# Designing a minibinder against a *Terriglobus roseus* protein

The starting design was a helical minibinder of 65 residues, set against a carboxypeptidase regulatory-like domain-containing protein from *Terriglobus roseus*. All structures and outcomes described here came from computational prediction and may not reflect real binding.

Target sequence: MAQQVGPPTGGTSWGLGRGGVSGNEKYLPPPTMRAVQGVVQNSKGEVIKGAMVYLKNERTSKLQSVSVDETGKFRFVQVPLKDDFKLWAQAADKKSPEKVISSFDTKTEVTRDLKVE

Starting binder sequence: SLEAEKERKYREAQYFADNNRELFDSEAVQRELERYLRMLRRARSVRELRRVIDAMRRFMRRLRA

Predicted structure:
């Protein structure tokens, strides 16, 4: 995890004082963006090179896509934490089931493996 | 529409809980989730719905910490 939500209000002001003396460095603002990543595999569990992965914002209908790398991995960055998305893969004429990326999932890195059958 | 969005978020909260059962292990946490689900259903405006969703997200973040 690259970021942590800091301790409750008052950081080290957490035990020592408030008013912005040196304690603020231990308090990080909540993240607003995240990464969504995973692998694309076939029904045998083998990775599928050359697949395309789609990420659709359910609020705006915006569609993004990336191709998987040589090991079948994909990664979207700068994905808004507060929006819901649908995620699926396409390989040749086959499509994986859609997976949900929910704003209720507050992880800053989300892994979703996709199976194209 | 507001009602469609409420239903979608209600279902997504249940889906999240079902896929993260370890976070919802205690009765206290389950009761708090149920309280939020009722607040989702009762929201009467987009603004109110947004506030409930944001509160739910903070609750979920605390469970994962």

The binder presented helices 1 and 4 to a surface made largely of loops. Its Lys9, Glu12, Ala13, Phe16, Met56, Arg57 and Met60 surrounded target Phe104. Binder Arg8 and Lys9 formed salt bridges with target Asp84, while binder Arg64 paired with target Asp105.

Each variant was made from, and compared with, the best design so far, called the incumbent. Below, target residues are marked as such, and all others belong to the binder.

## 1. Lys9→Arg and Glu12→Lys

The variant with Lys9→Arg and Glu12→Lys, modelled with the target, was seemingly a weaker binder than the starting design. On helix 1, Lys9 had formed a salt bridge with target Asp84, hydrogen-bonded to target Ser103 and touched target Phe104. Glu12 had sat near the like charge of that aspartate. Although a lysine there might appear complementary, the variant could not be placed reliably on the target, and neither replacement could be blamed individually.

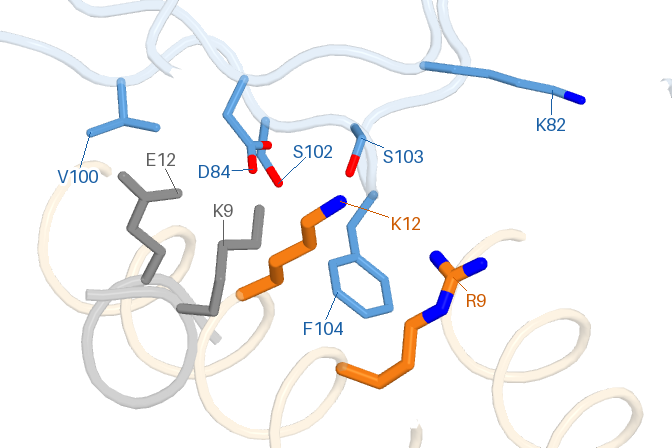
Lys9→Arg and Glu12→Lys near target Asp84, Ser103 and Phe104, with old side chains in gray, new ones in orange and target residues in blue. Only one of the repeated predictions is pictured each time, with dashes for its possible hydrogen bonds; the description keeps to bonds found in a majority of the models.

## 2. Arg57→Phe

The predicted affinity conferred by Arg57→Phe roughly equalled that of the incumbent. This helix 4 arginine had hydrogen-bonded to the backbone of target Ser103 and lain against target Leu81, Lys82 and Phe104. The ring kept the Leu81 and Lys82 contacts and reached target Thr106, while Asp54 gained a salt bridge with target Lys82. Gains and losses may have cancelled, and the incumbent stayed.

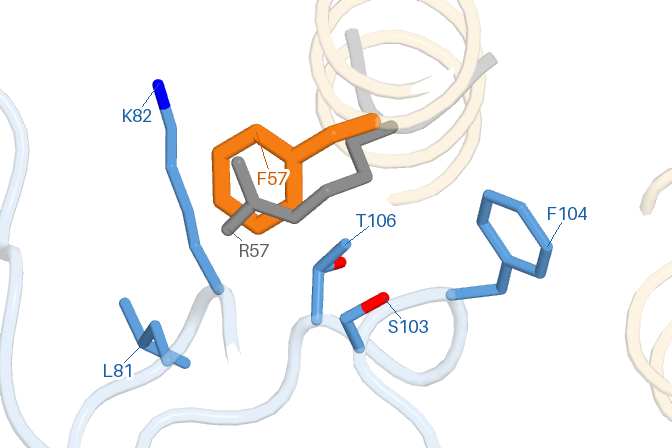
Arg57→Phe among target Leu81, Lys82, Ser103, Phe104 and Thr106.

## 3. Arg64→Gln

It would seem that Arg64→Gln left predicted affinity higher. At the end of helix 4, arginine had paired with target Asp105 but also lain against the positively charged target Lys107. Glutamine instead hydrogen-bonded to the backbones of target Phe104 and Thr106 and to the threonine side chain. A neutral amide can both donate and accept hydrogen bonds, which probably suited this loop of mixed charge. The variant became the incumbent.

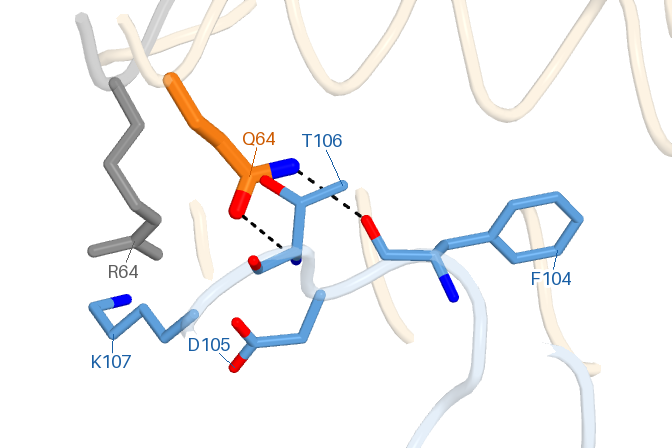
Arg64→Gln beside target Phe104, Asp105, Thr106 and Lys107.

## 4. Arg61→Ala

Modelled in complex with the target, the Arg61→Ala variant appeared to be a stronger binder. Arginine, on helix 4, had rested against target Thr106, which alanine only grazed. Elsewhere, Arg8 gained contact with target Glu58. The local contacts offered little explanation, though alanine favors helices and may have usefully displaced a flexible, charged side chain with no salt bridge to the target. The replacement was kept.

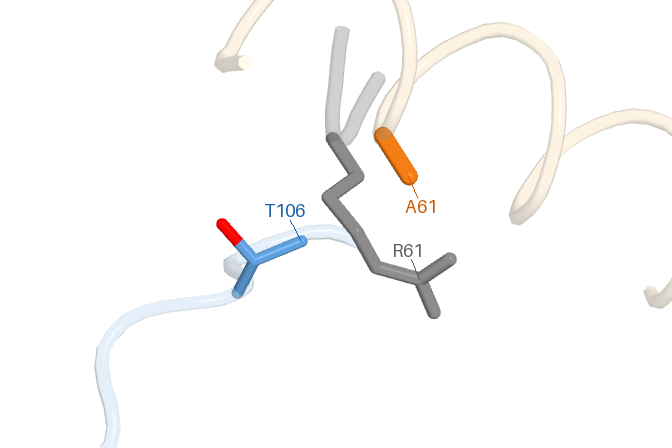
Arg61→Ala opposite target Thr106.

## 5. Arg57→Met

The affinity computed for Arg57→Met trailed that of the incumbent. Methionine preserved contact with target Lys82 and Phe104 and touched target Ser103, but could not reproduce arginine's hydrogen bond to that serine's backbone. Phenylalanine had given up the same bond without a net penalty, so its loss was not a sufficient explanation. Arginine was retained.

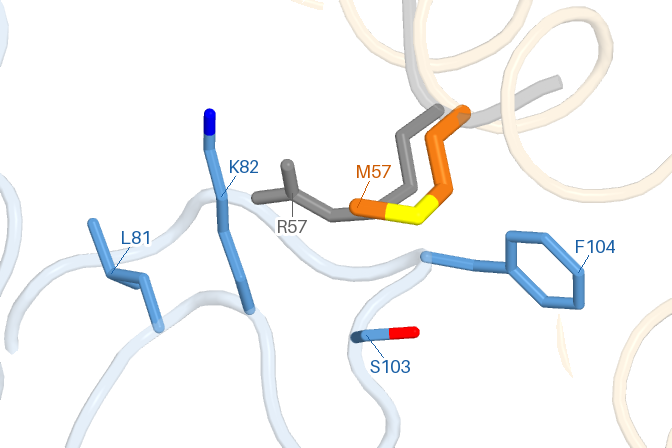
Arg57→Met near target Lys82, Ser103 and Phe104.

## 6. Phe16→Tyr and Arg57→Lys

Together, Phe16→Tyr and Arg57→Lys seemed to leave predicted affinity far lower. On helix 1, tyrosine touched target Phe104 and Asp105 just as phenylalanine had, with no new hydrogen bond for its hydroxyl. Lysine lay against target Ser103 and Phe104 but lost the backbone hydrogen bond and the contact with target Lys82. Arg8 also parted from target Glu58. Either replacement might have been responsible, and both were discarded.

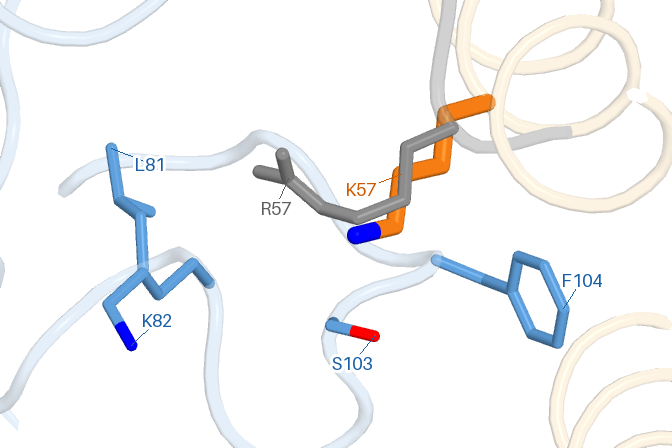
Arg57→Lys near target Lys82, Ser103 and Phe104.

## 7. Glu12→Tyr and Asp54→Glu

The variant with Glu12→Tyr and Asp54→Glu was, as modelled, a stronger binder. Tyrosine removed a negative charge from beside target Asp84, lay against that residue and target Val100, and hydrogen-bonded to target Glu58. It also made a backbone hydrogen bond to target Ser102. On helix 4, Asp54 had scarcely reached target Lys82, whereas the longer glutamate formed a salt bridge with it. Both changes made chemical sense, but this comparison could not divide the credit. The pair was carried forward.

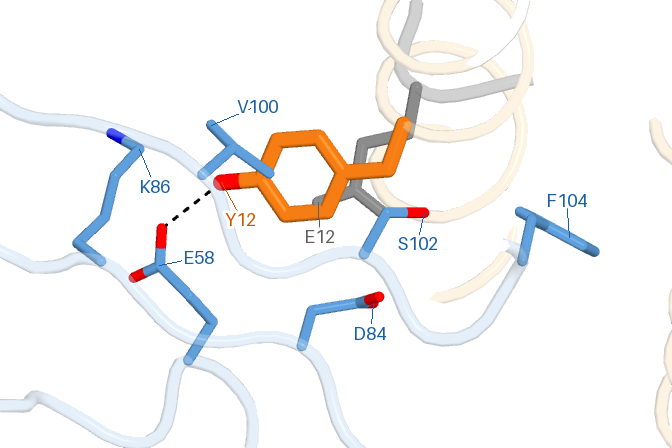
Glu12→Tyr among target Glu58, Asp84, Val100 and Ser102.

## 8. Arg8→Phe

The predicted affinity conferred by Arg8→Phe fell far below that of the incumbent. From helix 1, arginine had lain along target Glu58 and Arg59 and formed a salt bridge with target Asp84. Phenylalanine merely brushed Glu58. This largely acidic patch probably called for a long, positively charged side chain, so Arg8 stayed.

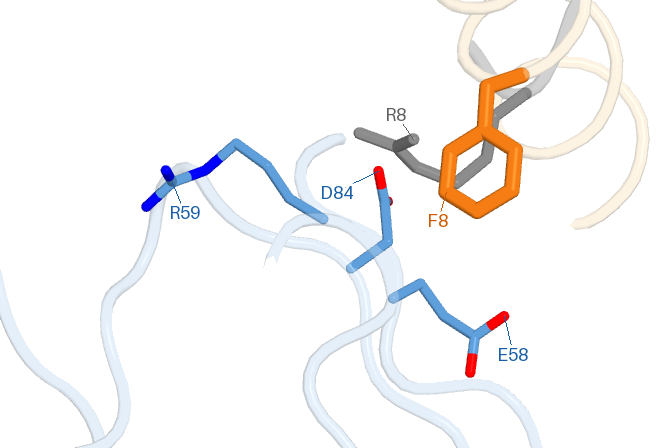
Arg8→Phe beside target Glu58, Arg59 and Asp84.

## 9. Arg8→Glu and Lys9→Glu

It would seem that Arg8→Glu with Lys9→Glu left predicted affinity much lower. Both original residues had formed salt bridges with target Asp84, and Lys9 had also hydrogen-bonded to target Ser103 and the backbone of target Lys82. With both charges reversed, no dependable bound arrangement emerged. Repulsion from the target aspartate was a likely cause, and the variant was set aside.

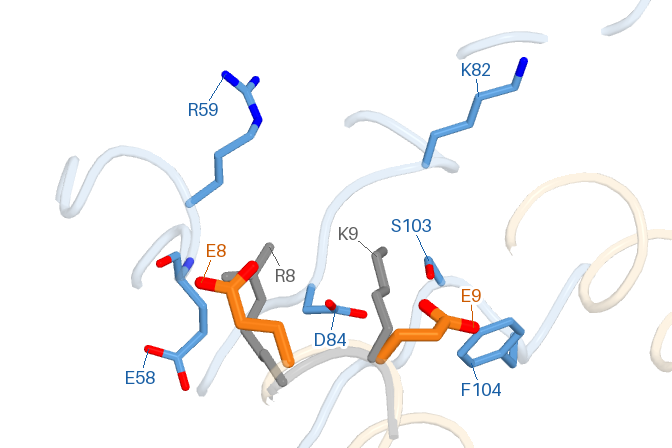
Arg8→Glu and Lys9→Glu, laid onto the earlier design's pose, near target Glu58, Lys82, Asp84 and Ser103.

## 10. Arg57→Ala

The Arg57→Ala variant, modelled with the target, was seemingly little different as a binder. Alanine lost the hydrogen bond to the backbone of target Ser103 and hardly reached target Phe104, and the salt bridge from Glu54 to target Lys82 disappeared. However, it also removed a positive charge near that lysine, while Tyr12 gained contact with target Ser102. These effects may have balanced, though the contacts did not explain why alanine was tolerated when methionine had not been. The incumbent stayed.

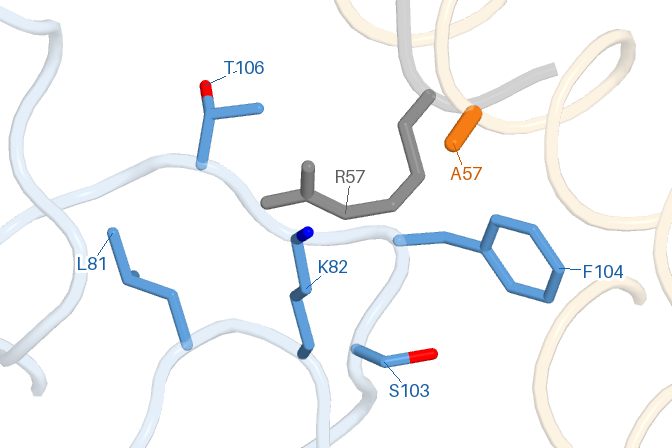
Arg57→Ala near target Lys82, Ser103, Phe104 and Thr106.

## 11. Met60→Leu

The affinity expected from Met60→Leu about matched that of the incumbent. Both side chains reached from helix 4 to the ring of target Phe104, suggesting that either aliphatic shape could supply the nonpolar surface. Methionine was retained.

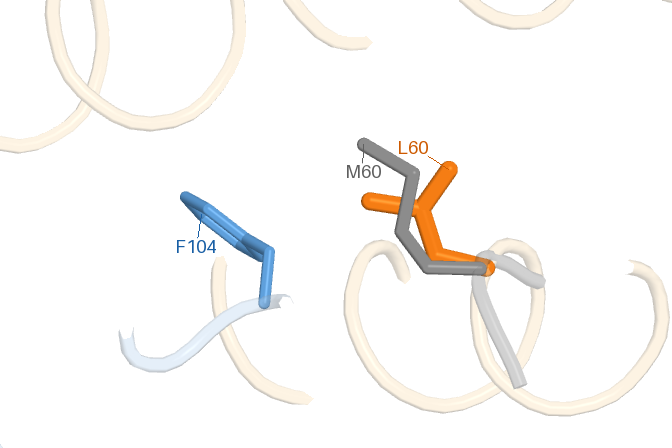
Met60→Leu against target Phe104.

## 12. Tyr12→Trp

Tyr12→Trp appeared to leave predicted affinity far lower. Tryptophan still touched target Asp84 and Val100 and now reached target Lys86, but the hydrogen bond to target Glu58 and the backbone bond to target Ser102 were gone. The larger ring may have been unable to sit as tyrosine did, and it was not adopted.

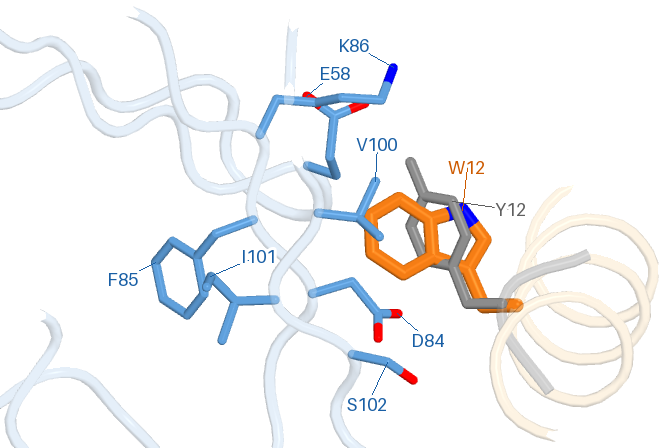
Tyr12→Trp among target Glu58, Asp84, Lys86, Val100 and Ser102.

## 13. Asn19→Asp and Asp25→Arg

The variant with Asn19→Asp and Asp25→Arg was modelled as a far stronger binder. Asn19, on helix 1, had made no persistent contact, whereas aspartate formed a salt bridge with Arg112 on a target strand. Position 25, on helix 2, had no lasting target contact before or after. Tyr12 also settled against target Ile101 and Ser102, and Gln64 exchanged its bond to the backbone of target Phe104 for one to target Asp105. The new salt bridge was the most direct explanation, although neither replacement was tested alone. Both entered the incumbent.

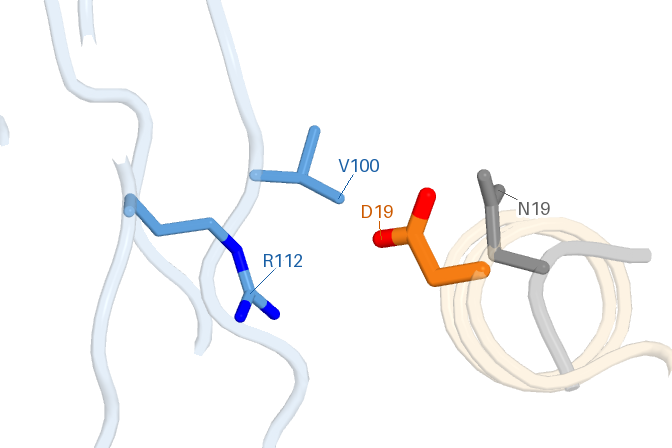
Asn19→Asp near target Val100 and Arg112.

## 14. Tyr12→Thr and Met56→Phe

The predicted affinity conferred by Tyr12→Thr with Met56→Phe trailed that of the incumbent. Threonine hydrogen-bonded to target Asp84 and kept the backbone bond to target Ser102, but lost tyrosine's contacts with target Glu58, Val100 and Ile101. On helix 4, phenylalanine touched target Phe104 as methionine had. The salt bridges of Arg8 and Asp19 vanished, as did contact between Ile53 and target Phe104. Either the smaller residue at 12 or the bulkier one at 56 could have disturbed the fit, and neither was kept.

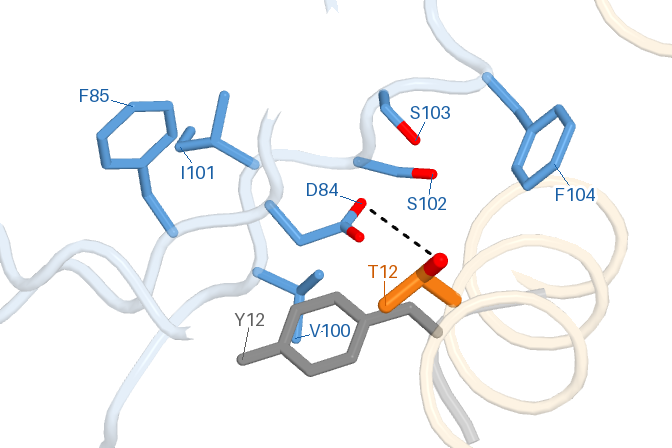
Tyr12→Thr beside target Asp84, Val100, Ile101 and Ser102.

## 15. Tyr15→His

It would seem that Tyr15→His left predicted affinity about where it was. Each ring extended from helix 1 to rest against target Val100, so this contact apparently did not depend on tyrosine's size or hydroxyl. The incumbent was unchanged.

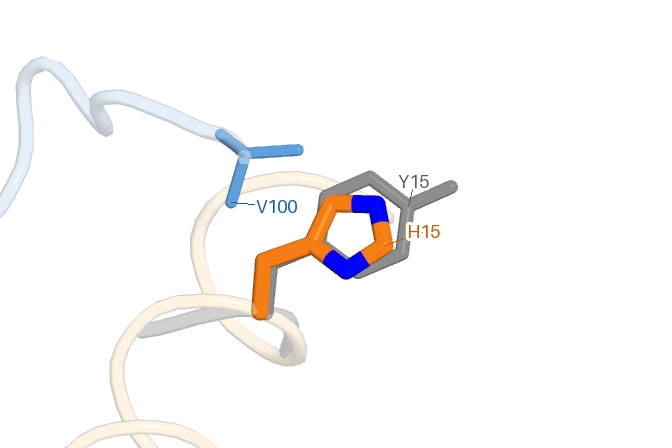
Tyr15→His against target Val100.

## 16. Ile53→Leu

In the modelled complex, the Ile53→Leu variant seemed to bind about as well as the incumbent. Leucine preserved the contact from helix 4 to target Phe104, while Arg57 drew away from target Lys82. The branching of this hydrophobic side chain appeared to matter little, and isoleucine stayed.

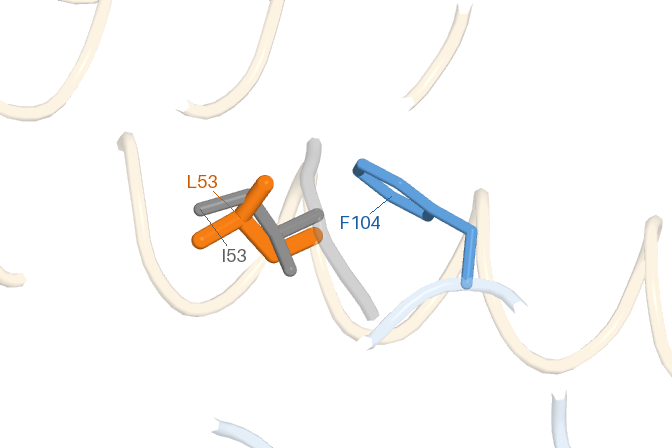
Ile53→Leu against target Phe104.

## 17. Glu54→Gln

The affinity computed for Glu54→Gln was close to that of the incumbent. Glutamine lost the salt bridge with target Lys82 and found no steady partner. The bridge therefore seemed dispensable, which pointed, indirectly, to Tyr12 as the more useful replacement in variant 7. Glutamate was retained.

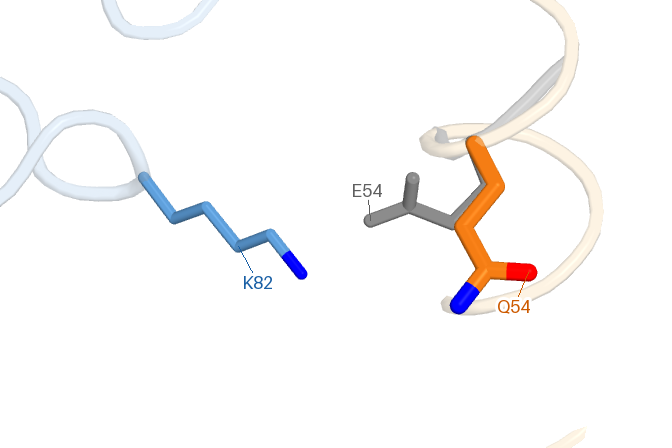
Glu54→Gln near target Lys82.

## The final design

The best design was variant 13, which carried Glu12→Tyr, Asn19→Asp, Asp25→Arg, Asp54→Glu, Arg61→Ala and Arg64→Gln. It was predicted to bind far better than the starting design, with a confidently modelled interface.

Final binder sequence: SLEAEKERKYRYAQYFADDNRELFRSEAVQRELERYLRMLRRARSVRELRRVIEAMRRFMARLQA

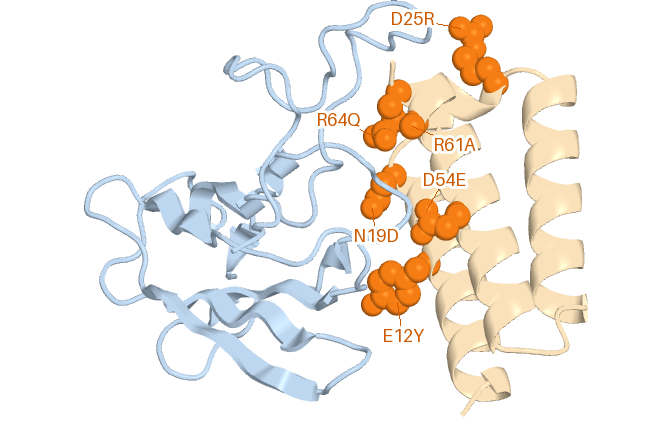
The final complex, with the target in pale blue, the binder in pale orange and side chains that differ from the start as orange spheres.

## What the target wants from a binder

The predictions favored a largely nonpolar cradle for target Phe104, built from Ala13, Phe16, Ile53, Met56 and Met60, with leucine acceptable at 53 or 60. Beside it, they favored positive residues facing target Asp84, namely Arg8 and Lys9. Tyrosine was the preferred residue at 12, spanning target Glu58, Asp84 and Val100 to Ser102.

At the edges, the predictions favored aspartate at 19 opposite target Arg112 (seen only together with Arg25), a small residue at 61, and a neutral hydrogen-bonding amide at 64 beside target Asp105 and Thr106. Position 15 accepted histidine, and position 54 did not need its charge. Position 57 tolerated phenylalanine or alanine, but nothing tried improved on arginine.

The replacements to avoid, by these predictions, were phenylalanine at 8, acidic residues at 8 and 9 together, tryptophan at 12 and methionine at 57. Also disfavored, though tested only as pairs, were Arg9 with Lys12, Tyr16 with Lys57, and Thr12 with Phe56.